One arginine stood out on the largely helical face of YqgQ, a protein from Schleiferilactobacillus: the starting antibody Fv surrounded it with both acidic and basic side chains. All structures here were computed, and the consequence of each sequence change was deduced from prediction rather than measured.

The target sequence: MPGDIKLRNLYDVQQLLEKFGILVHLGKRLWDIELMTIELEHVYTAGLLDAKIYVKARAVLRRERENELRQQPKNHESSEQQHGR

The starting Fv: VH: EVQLVESGGGVVQPGRSLRLSCAASGFSLSGYVMHWVRQAPGKGLEWVAVIFPGNNDKYYADSVKGRFTISRDNSKSTLYLQMNNLRAEDTAVYYCARDREEGVGALLLHDNDLAYWGQGTLVTVSS VL: QSVLTQPPSVSAAPGQKVTISCSGSSSDFDFHGISWYQQLPGTAPKLLIYDDYKRPSGIPDRFSGSKSGTSATLGITGLQTGDEADYYCGTFDDDYLETVFGGGTKLTVL

A model of the two together, with the target as the first chain:
Amino acid sequence: MPGDIKLRNLYDVQQLLEKFGILVHLGKRLWDIELMTIELEHVYTAGLLDAKIYVKARAVLRRERENELRQQPKNHESSEQQHGR
Amino acid sequence: EVQLVESGGGVVQPGRSLRLSCAASGFSLSGYVMHWVRQAPGKGLEWVAVIFPGNNDKYYADSVKGRFTISRDNSKSTLYLQMNNLRAEDTAVYYCARDREEGVGALLLHDNDLAYWGQGTLVTVSS
Amino acid sequence: QSVLTQPPSVSAAPGQKVTISCSGSSSDFDFHGISWYQQLPGTAPKLLIYDDYKRPSGIPDRFSGSKSGTSATLGITGLQTGDEADYYCGTFDDDYLETVFGGGTKLTVL
Repeated sequence: MPGDIKLRNLYDVQQLLEKFGILVHLGKRLWDIELMTIELEHVYTAGLLDAKIYVKARAVLRRERENELRQQPKNHESSEQQHGR
Repeated sequence: EVQLVESGGGVVQPGRSLRLSCAASGFSLSGYVMHWVRQAPGKGLEWVAVIFPGNNDKYYADSVKGRFTISRDNSKSTLYLQMNNLRAEDTAVYYCARDREEGVGALLLHDNDLAYWGQGTLVTVSS
Repeated sequence: QSVLTQPPSVSAAPGQKVTISCSGSSSDFDFHGISWYQQLPGTAPKLLIYDDYKRPSGIPDRFSGSKSGTSATLGITGLQTGDEADYYCGTFDDDYLETVFGGGTKLTVL
């Protein structure tokens, strides 16, 4: 149960970050997700967050970013998955 | 280019200790989740240990908990596995591995897939 | 504890298609992606597929991945003798902060 903090969507991660005084409202969903990713890393590396919560929140942000990128029209169909470098 | 090179394997007697090293290059070791994974001869992959960035949270497989310690020295770009009280069932090739990152511009997204592996170093525990 | 189940072996002739299955629980499959690793004889594992279906750079498109329900599948078309290897599915268990591997599937190309 303690490791079962509900982190299912972007809103849940927003609520997590708000507990640390971090409010992200840049006016575009993709930008919000990317800044929240940066801020999550800062909170974690500062030692303020358990690794279990961090990994769950990071996975949500990565999935939400992927979903947002799928909505973008440019270069999506020509993009090969080029990771590992 | 990301590279991982393990060393320190060898033949040791049960109850002895051995320290494995993993030399990392092409990335800043302190910023990544790092793993040790082992493979007994003729067997499958078995995750051993992980170290997280930040406060260096560390987690271990039950089979090694209390005997093995993962650590890193960022100034030497080296990950370590200290293996104490070795047993015959610890005989395996030991790999270090790094998580995958996805980068767009300056943003880096990490996940838990093991995209980079060393070549492995063999540890044989026998009388 | 998460458990990923794979068949111990599969085989097919050069040029044909093979699939390798990986079964888990709904909690393993609802949130975290499934990855696939190829291990050629005498070498380290190599990431073939991540996030269920995506290929890292350098992996040819004859390797494919999919996930449905509590099952993930690696597909390999146009089989070559060089594809003879062990294949592992993998995922992350965030209750224990560990990587979980399937037991592995030996592919023989006959």

That arginine was Arg62. Near it lay Val55 and Lys56, with Glu41 and Tyr44 on the preceding helix. Target residues carry no prefix, while H: and L: mark the antibody's heavy and light chains, each numbered sequentially. The template in each round was the best design up to that point.

## Round 1: L:Leu97

Methionine in place of L:Leu97, in CDR-L3, came out ahead in the prediction and entered the template. Both side chains lay against Ala51, Lys52 and Val55, although the pose shifted. Being unbranched and flexible, methionine may have fitted this largely nonpolar patch more comfortably.

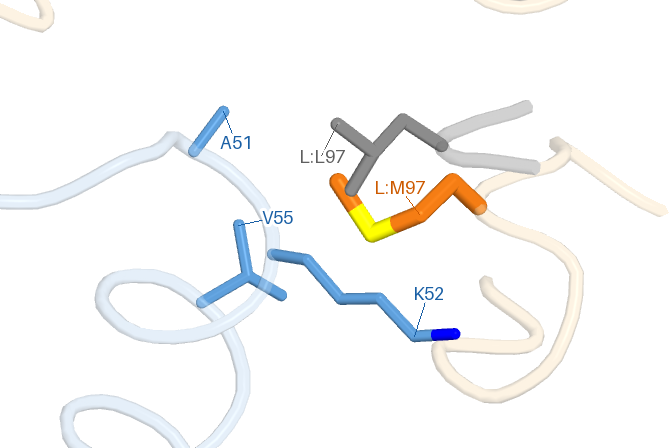
Methionine (orange) in place of L:Leu97 (gray), with target residues Ala51, Lys52 and Val55 (blue). In every panel, a dashed line is a polar contact in that particular model; some don't hold up in repeat predictions, and the text doesn't count them.

## Round 2: H:Asn55

With arginine in place of H:Asn55, in CDR-H2, predicted binding was essentially unchanged. Asparagine had only grazed Gly47 and Leu49 in a target loop, whereas arginine rested on Gly47 and Asp50. L:Phe31 also picked up contacts with Arg8 and Arg62, but the additions brought no clear benefit, and the template stood.

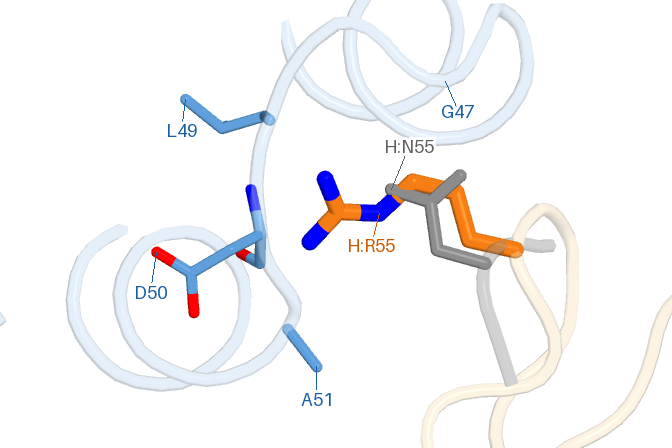
Arginine in place of H:Asn55, near Gly47, Leu49 and Asp50.

## Round 3: H:Asn55, H:Leu107 and L:Asp51

Tyrosine in place of H:Asn55, phenylalanine in place of H:Leu107 and isoleucine in place of L:Asp51 were together predicted to be tolerated, without displacing the template. In a shifted pose, the tyrosine met Gly47, and the phenylalanine kept Ile38 while exchanging Thr37 for Glu34 and Arg65. Isoleucine touched Arg62 but gave up the aspartate's salt bridge to it. It also removed a negative charge near Glu66, so gains and losses may have cancelled.

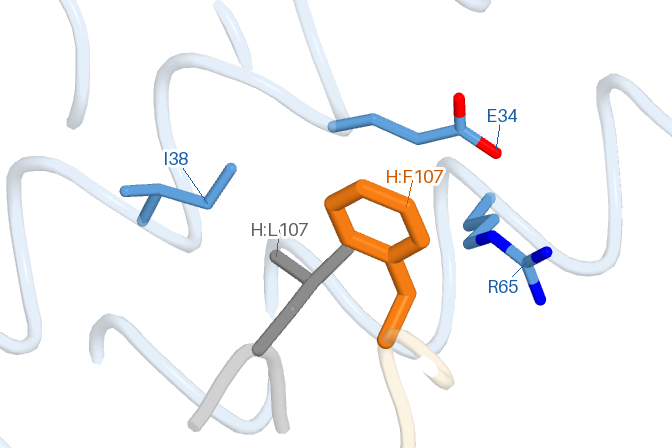
Phenylalanine in place of H:Leu107, near Glu34, Ile38 and Arg65, with the old binder laid onto the new pose.

## Round 4: H:Phe52 and L:Met97

Tyrosine in place of both H:Phe52 and L:Met97 was predicted to be severely damaging and was dropped. The original side chains had shared Ala51 and Val55, and the variant could not be placed reliably on the target. Extra bulk and hydroxyl groups may have overcrowded that patch, but neither replacement could be blamed individually.

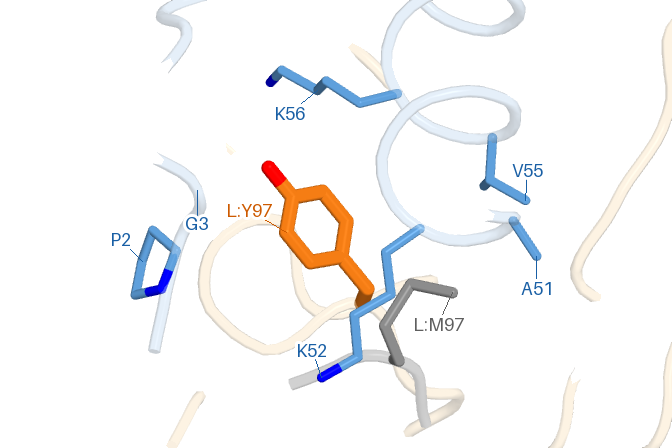
Tyrosine in place of L:Met97, with Ala51, Lys52, Val55 and Lys56 among the target residues drawn.

## Round 5: H:Glu101

Leucine in place of H:Glu101, in CDR-H3, was expected to enhance affinity, and the template took it up. Neither residue made lasting contact with the target, so the contacts left this gain unexplained. An indirect effect on the loop's shape or charge was one possibility.

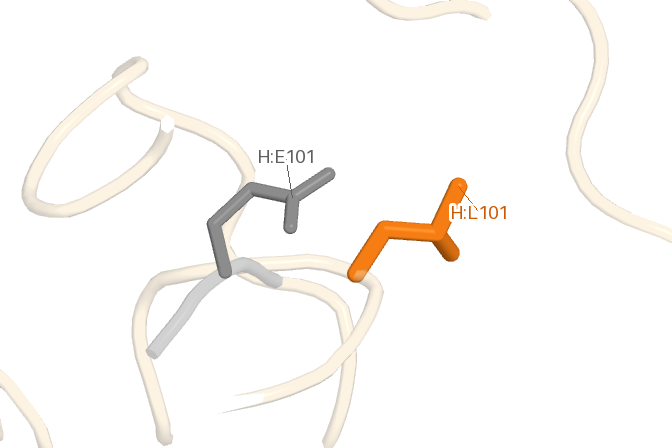
Leucine in place of H:Glu101, with the old binder laid onto the new pose and no target residue close enough to draw.

## Round 6: H:Pro53 and H:Asn55

Predicted binding improved with tyrosine in place of H:Pro53 and leucine in place of H:Asn55, and both were carried forward. Proline had offered only a backbone hydrogen bond to Tyr44. Tyrosine packed against Glu41, Tyr44 and Tyr54 and hydrogen-bonded to Glu41 and Tyr54, as suited a ring tipped with a hydroxyl. The leucine settled on Gly47, and as the pose moved, H:Leu101 reached Arg58. This round alone could not divide the credit.

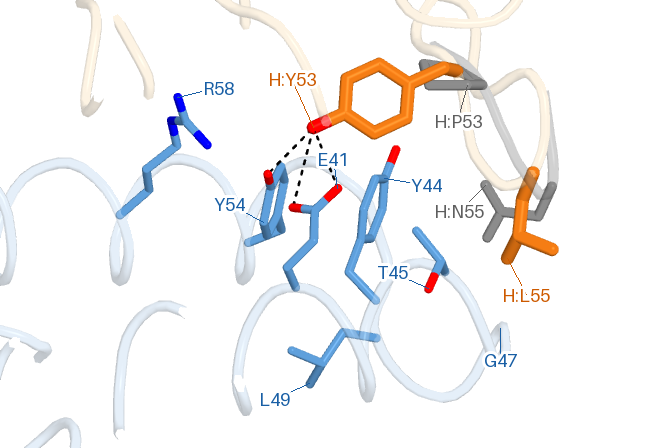
Tyrosine in place of H:Pro53 and leucine in place of H:Asn55, near Glu41, Tyr44, Gly47 and Tyr54.

## Round 7: H:Asp111 and L:Gly33

Threonine in place of H:Asp111, with alanine in place of L:Gly33, came out behind in the prediction, and neither was kept. Threonine still touched Arg62 but lacked the charge for aspartate's salt bridge, while alanine lost glycine's faint contact with the same arginine. The pose shifted, and L:Phe31 left Arg8, Ala59 and Val60. These losses apparently outweighed new CDR-H3 contacts with Glu41 and Tyr54.

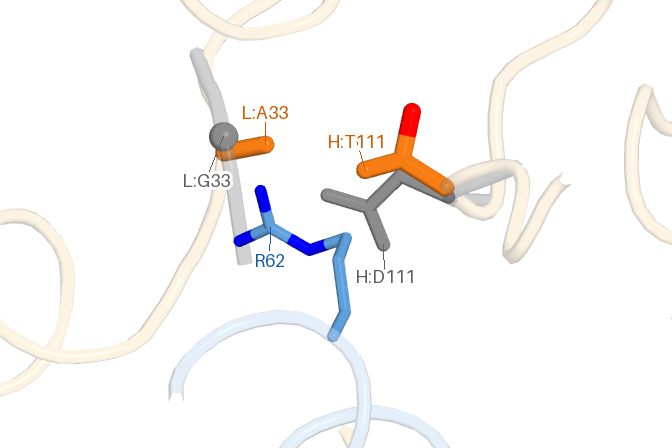
Threonine in place of H:Asp111 and alanine in place of L:Gly33, with Arg62.

## Round 8: H:Asp57, H:Val104 and L:Gly33

Glutamate in place of H:Asp57, leucine in place of H:Val104 and serine in place of L:Gly33 were jointly predicted to be advantageous and formed the new template. Longer by a methylene, glutamate retained aspartate's hydrogen bond to the Ala51 backbone while also packing against Tyr44 and hydrogen-bonding to it. H:Leu101 gained Tyr54. Position 104 still had no stable contact, and serine merely brushed Arg62, as glycine had. Glutamate's reach was thus a plausible explanation, though it was not tested alone.

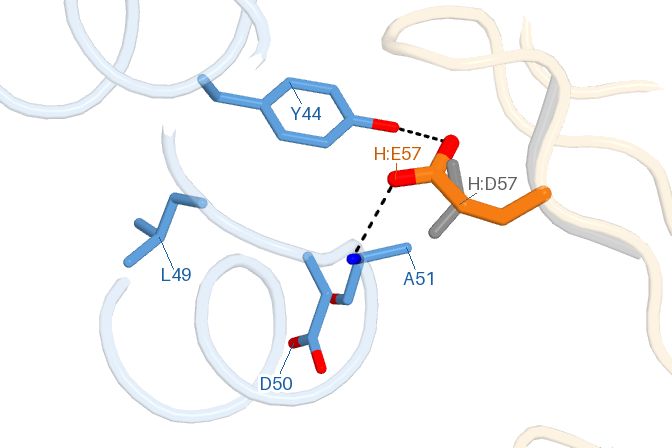
Glutamate in place of H:Asp57, beside Tyr44 and Ala51.

## Round 9: H:Tyr53

Proline in place of H:Tyr53 reduced predicted binding, so the tyrosine stayed. Its hydrogen bonds to Glu41 and Tyr54 and its packing along the helix gave way to a backbone bond to Tyr44. H:Gly54 and H:Glu57 also lost contacts with Tyr44, and H:Leu101 left Tyr54. This lone reversion isolated the tyrosine's value and suggested that it also positioned its neighbours.

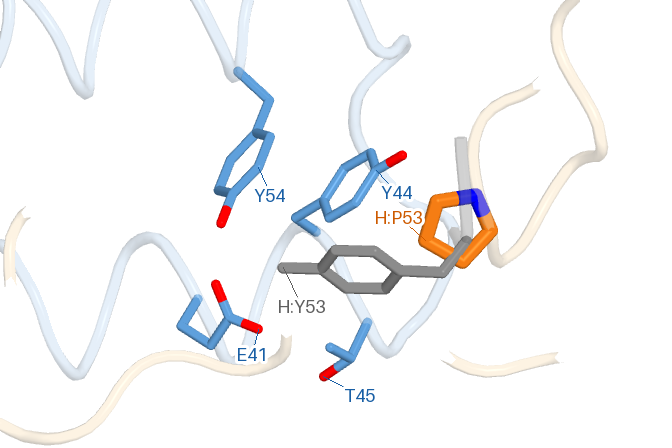
Proline in place of H:Tyr53, near Glu41, Tyr44, Thr45 and Tyr54.

## Round 10: H:Leu107

Phenylalanine in place of H:Leu107 came out about level in the prediction and was not adopted. Leucine had leaned on Glu34 and Ile38, whereas the ring only skimmed Thr37 and Ile38. A new backbone hydrogen bond from H:Ala106 to Arg58 may have compensated, or close packing here may have mattered little.

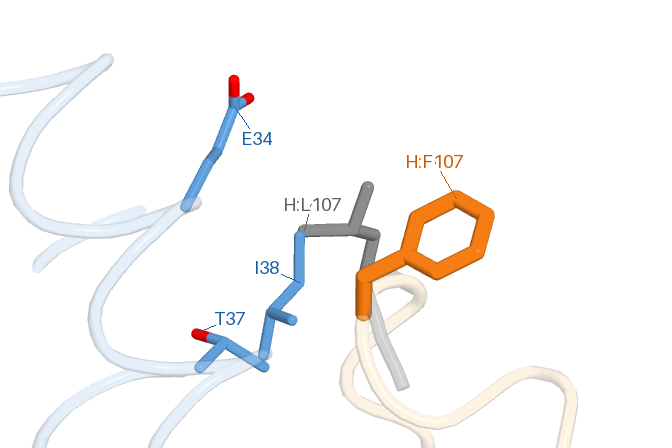
Phenylalanine in place of H:Leu107, near Glu34, Thr37 and Ile38.

## Round 11: L:Met97

Aspartate in place of L:Met97 was expected to reduce affinity sharply, and methionine remained. The aspartate kept Lys52 and formed a salt bridge with Lys56, but abandoned Ala51 and Val55. H:Glu57 also lost its bond to the Ala51 backbone. A short, charged side chain was probably a poor cover for this nonpolar surface, even with a lysine to pair with.

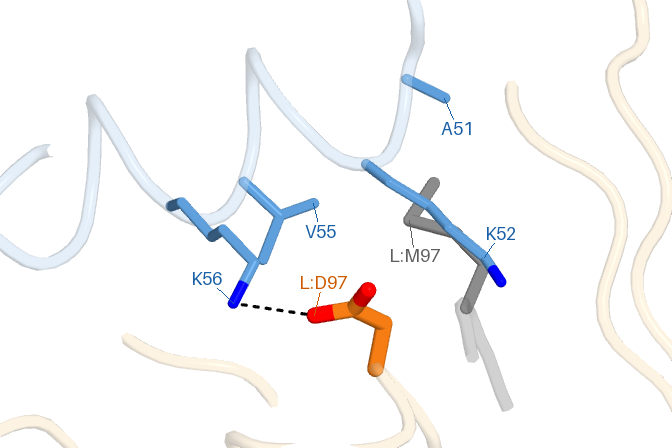
Aspartate in place of L:Met97, with Ala51, Lys52, Val55 and Lys56.

## Round 12: H:Leu101, H:Leu109 and L:Asp51

Phenylalanine in place of both H:Leu101 and H:Leu109, plus glycine in place of L:Asp51, left predicted binding much the same and the template intact. The ring at 101 added Val55 to Tyr54 and Arg58, while that at 109 traded Leu61 and Arg62 for Glu34. Glycine removed both the Arg62 salt bridge and the repulsion near Glu66. CDR-H3 gained backbone bonds to Arg58, but H:Tyr53 lost its bond to Glu41, suggesting an even exchange overall.

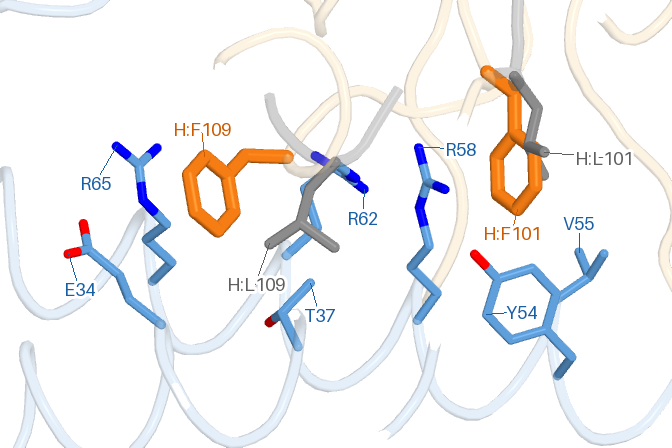
Phenylalanine in place of H:Leu109 and H:Leu101, with Thr37, Tyr54, Val55, Arg58 and Arg65.

## Round 13: H:Tyr53, H:Leu55 and L:Ser33

Proline in place of H:Tyr53, arginine in place of H:Leu55 and alanine in place of L:Ser33 fell behind in the prediction and were set aside. Arginine bonded to the backbone of Gly47 and Leu49 and formed a salt bridge with Asp50, while alanine stayed at the fringe of Arg62. In the shifted pose, however, proline scarcely reached Tyr44, and H:Gly54 and H:Glu57 lost their bonds to it. The arginine's polar contacts apparently could not make up for the missing tyrosine.

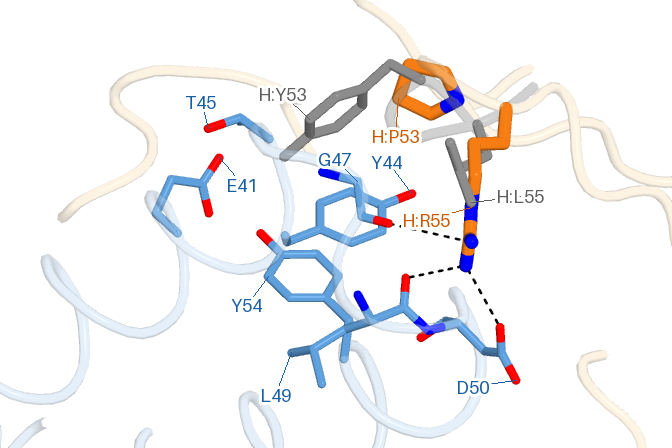
Proline in place of H:Tyr53 and arginine in place of H:Leu55, near Glu41, Tyr44, Gly47 and Asp50.

## Round 14: H:Leu107 and L:Asp94

Phenylalanine in place of H:Leu107 and threonine in place of L:Asp94 were predicted to be damaging as a pair, and the template was retained. The phenylalanine found no steady partner, and threonine touched Val55 instead of forming aspartate's salt bridge with Lys56. Since phenylalanine alone had been tolerated in this template, the lost charge pair was the likelier cause.

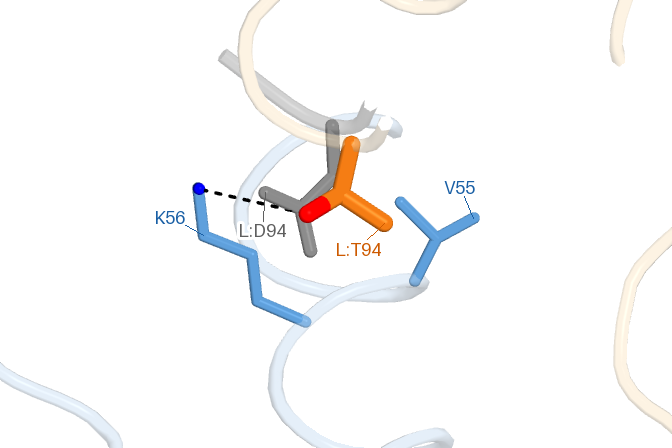
Threonine in place of L:Asp94, beside Val55 and Lys56.

## Round 15: H:Tyr53, L:Asp28 and L:His32

Proline in place of H:Tyr53, serine in place of L:Asp28 and glutamate in place of L:His32 came out far behind in the prediction and were discarded. Proline again forfeited Glu41 and Tyr54, and the pose shifted. Position 28 had no regular contact either way, while glutamate kept only Arg62 of histidine's glancing contacts with Val55, Ala59 and Arg62. The drop exceeded that for proline alone, so the CDR-L1 replacements probably contributed, though their sparse contacts did not show how.

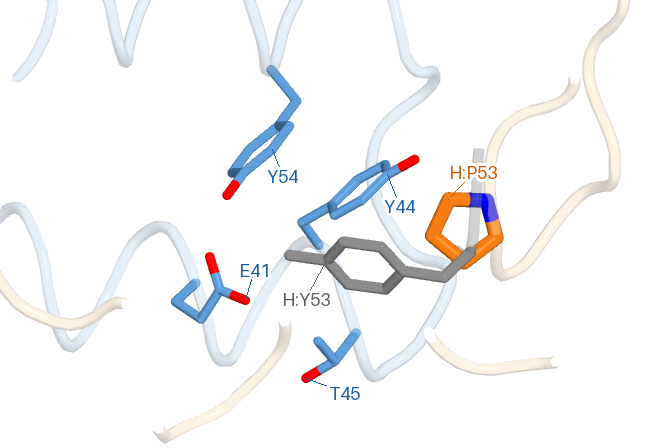
Proline in place of H:Tyr53, with Glu41, Tyr44, Thr45 and Tyr54.

## Round 16: H:Tyr53, H:Gly54 and H:Ala106

Histidine in place of H:Tyr53, phenylalanine in place of H:Gly54 and glutamate in place of H:Ala106 were expected to reduce affinity, and none was kept. The shorter histidine lay on Tyr44 without bonding to Glu41 or Tyr54. Phenylalanine covered Tyr44 and Thr45 but lost glycine's backbone bond, and the new glutamate made no consistent contact. H:Glu57 left Tyr44 and approached the like-charged Asp50. Ring packing seemed a poor substitute for the hydrogen-bond network.

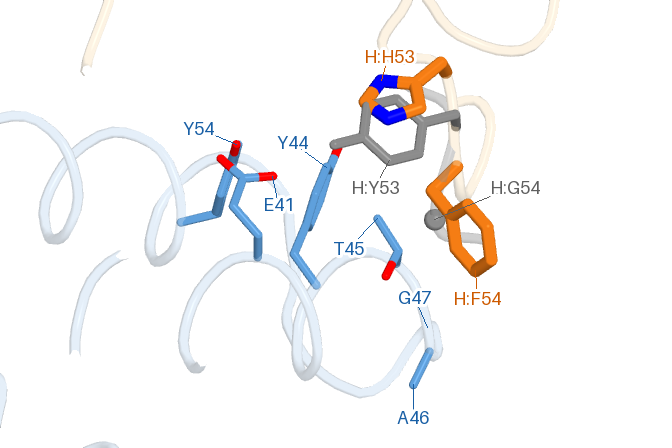
Histidine in place of H:Tyr53 and phenylalanine in place of H:Gly54, near Glu41, Tyr44, Thr45 and Tyr54.

## Round 17: H:Leu55

Arginine in place of H:Leu55 was predicted to be roughly neutral, so leucine stayed. Both rested on Gly47, and arginine added a hydrogen bond to its backbone. As in round 2, extra contact with this loop earned little, perhaps because water could satisfy the same polar groups.

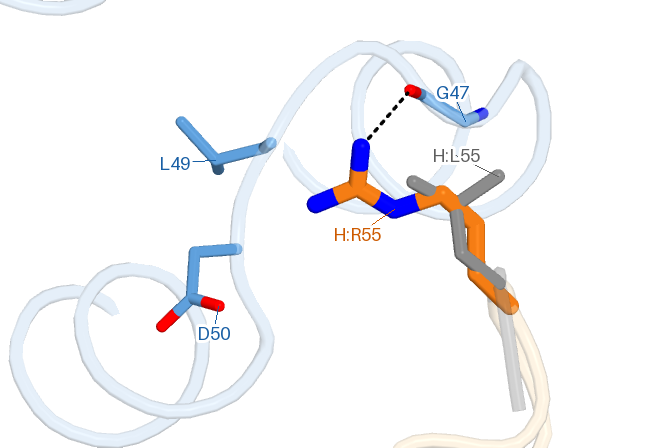
Arginine in place of H:Leu55, near Gly47, Leu49 and Asp50.

## What the target favored

The best design overall was the template from round 8, which came out far ahead of the start in the prediction and had a confidently modelled interface. It carried H:Tyr53, H:Leu55, H:Glu57, H:Leu101, H:Leu104, L:Ser33 and L:Met97.

Its sequence: VH: EVQLVESGGGVVQPGRSLRLSCAASGFSLSGYVMHWVRQAPGKGLEWVAVIFYGLNEKYYADSVKGRFTISRDNSKSTLYLQMNNLRAEDTAVYYCARDRLEGLGALLLHDNDLAYWGQGTLVTVSS VL: QSVLTQPPSVSAAPGQKVTISCSGSSSDFDFHSISWYQQLPGTAPKLLIYDDYKRPSGIPDRFSGSKSGTSATLGITGLQTGDEADYYCGTFDDDYMETVFGGGTKLTVL

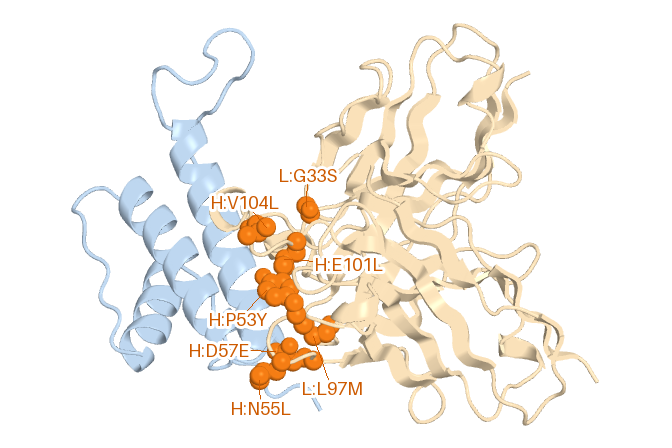
The whole final complex, with the target pale blue, the binder pale orange and side chains differing from the start as orange spheres.

The predictions favored tyrosine at H:53, bonding to Glu41 and Tyr54, with H:Gly54 and H:Glu57 engaging Tyr44 alongside it. Ala51 and Val55 suited nonpolar cover from H:Phe52 and L:Met97. Acidic side chains appeared useful at L:94, facing Lys56, and at H:111, facing Arg62, although the latter was never changed alone. Leucine was preferred to glutamate at H:101 and ended up against Tyr54 and Arg58. H:55 and H:107 were more permissive, and L:Asp51 could be lost in some combinations.

The predictions argued against proline at H:53, aspartate at L:97, tyrosines at both H:52 and L:97, and combinations that neutralized L:94 or H:111. An added salt bridge did not rescue designs that had given up the nonpolar patch or the network around Tyr44.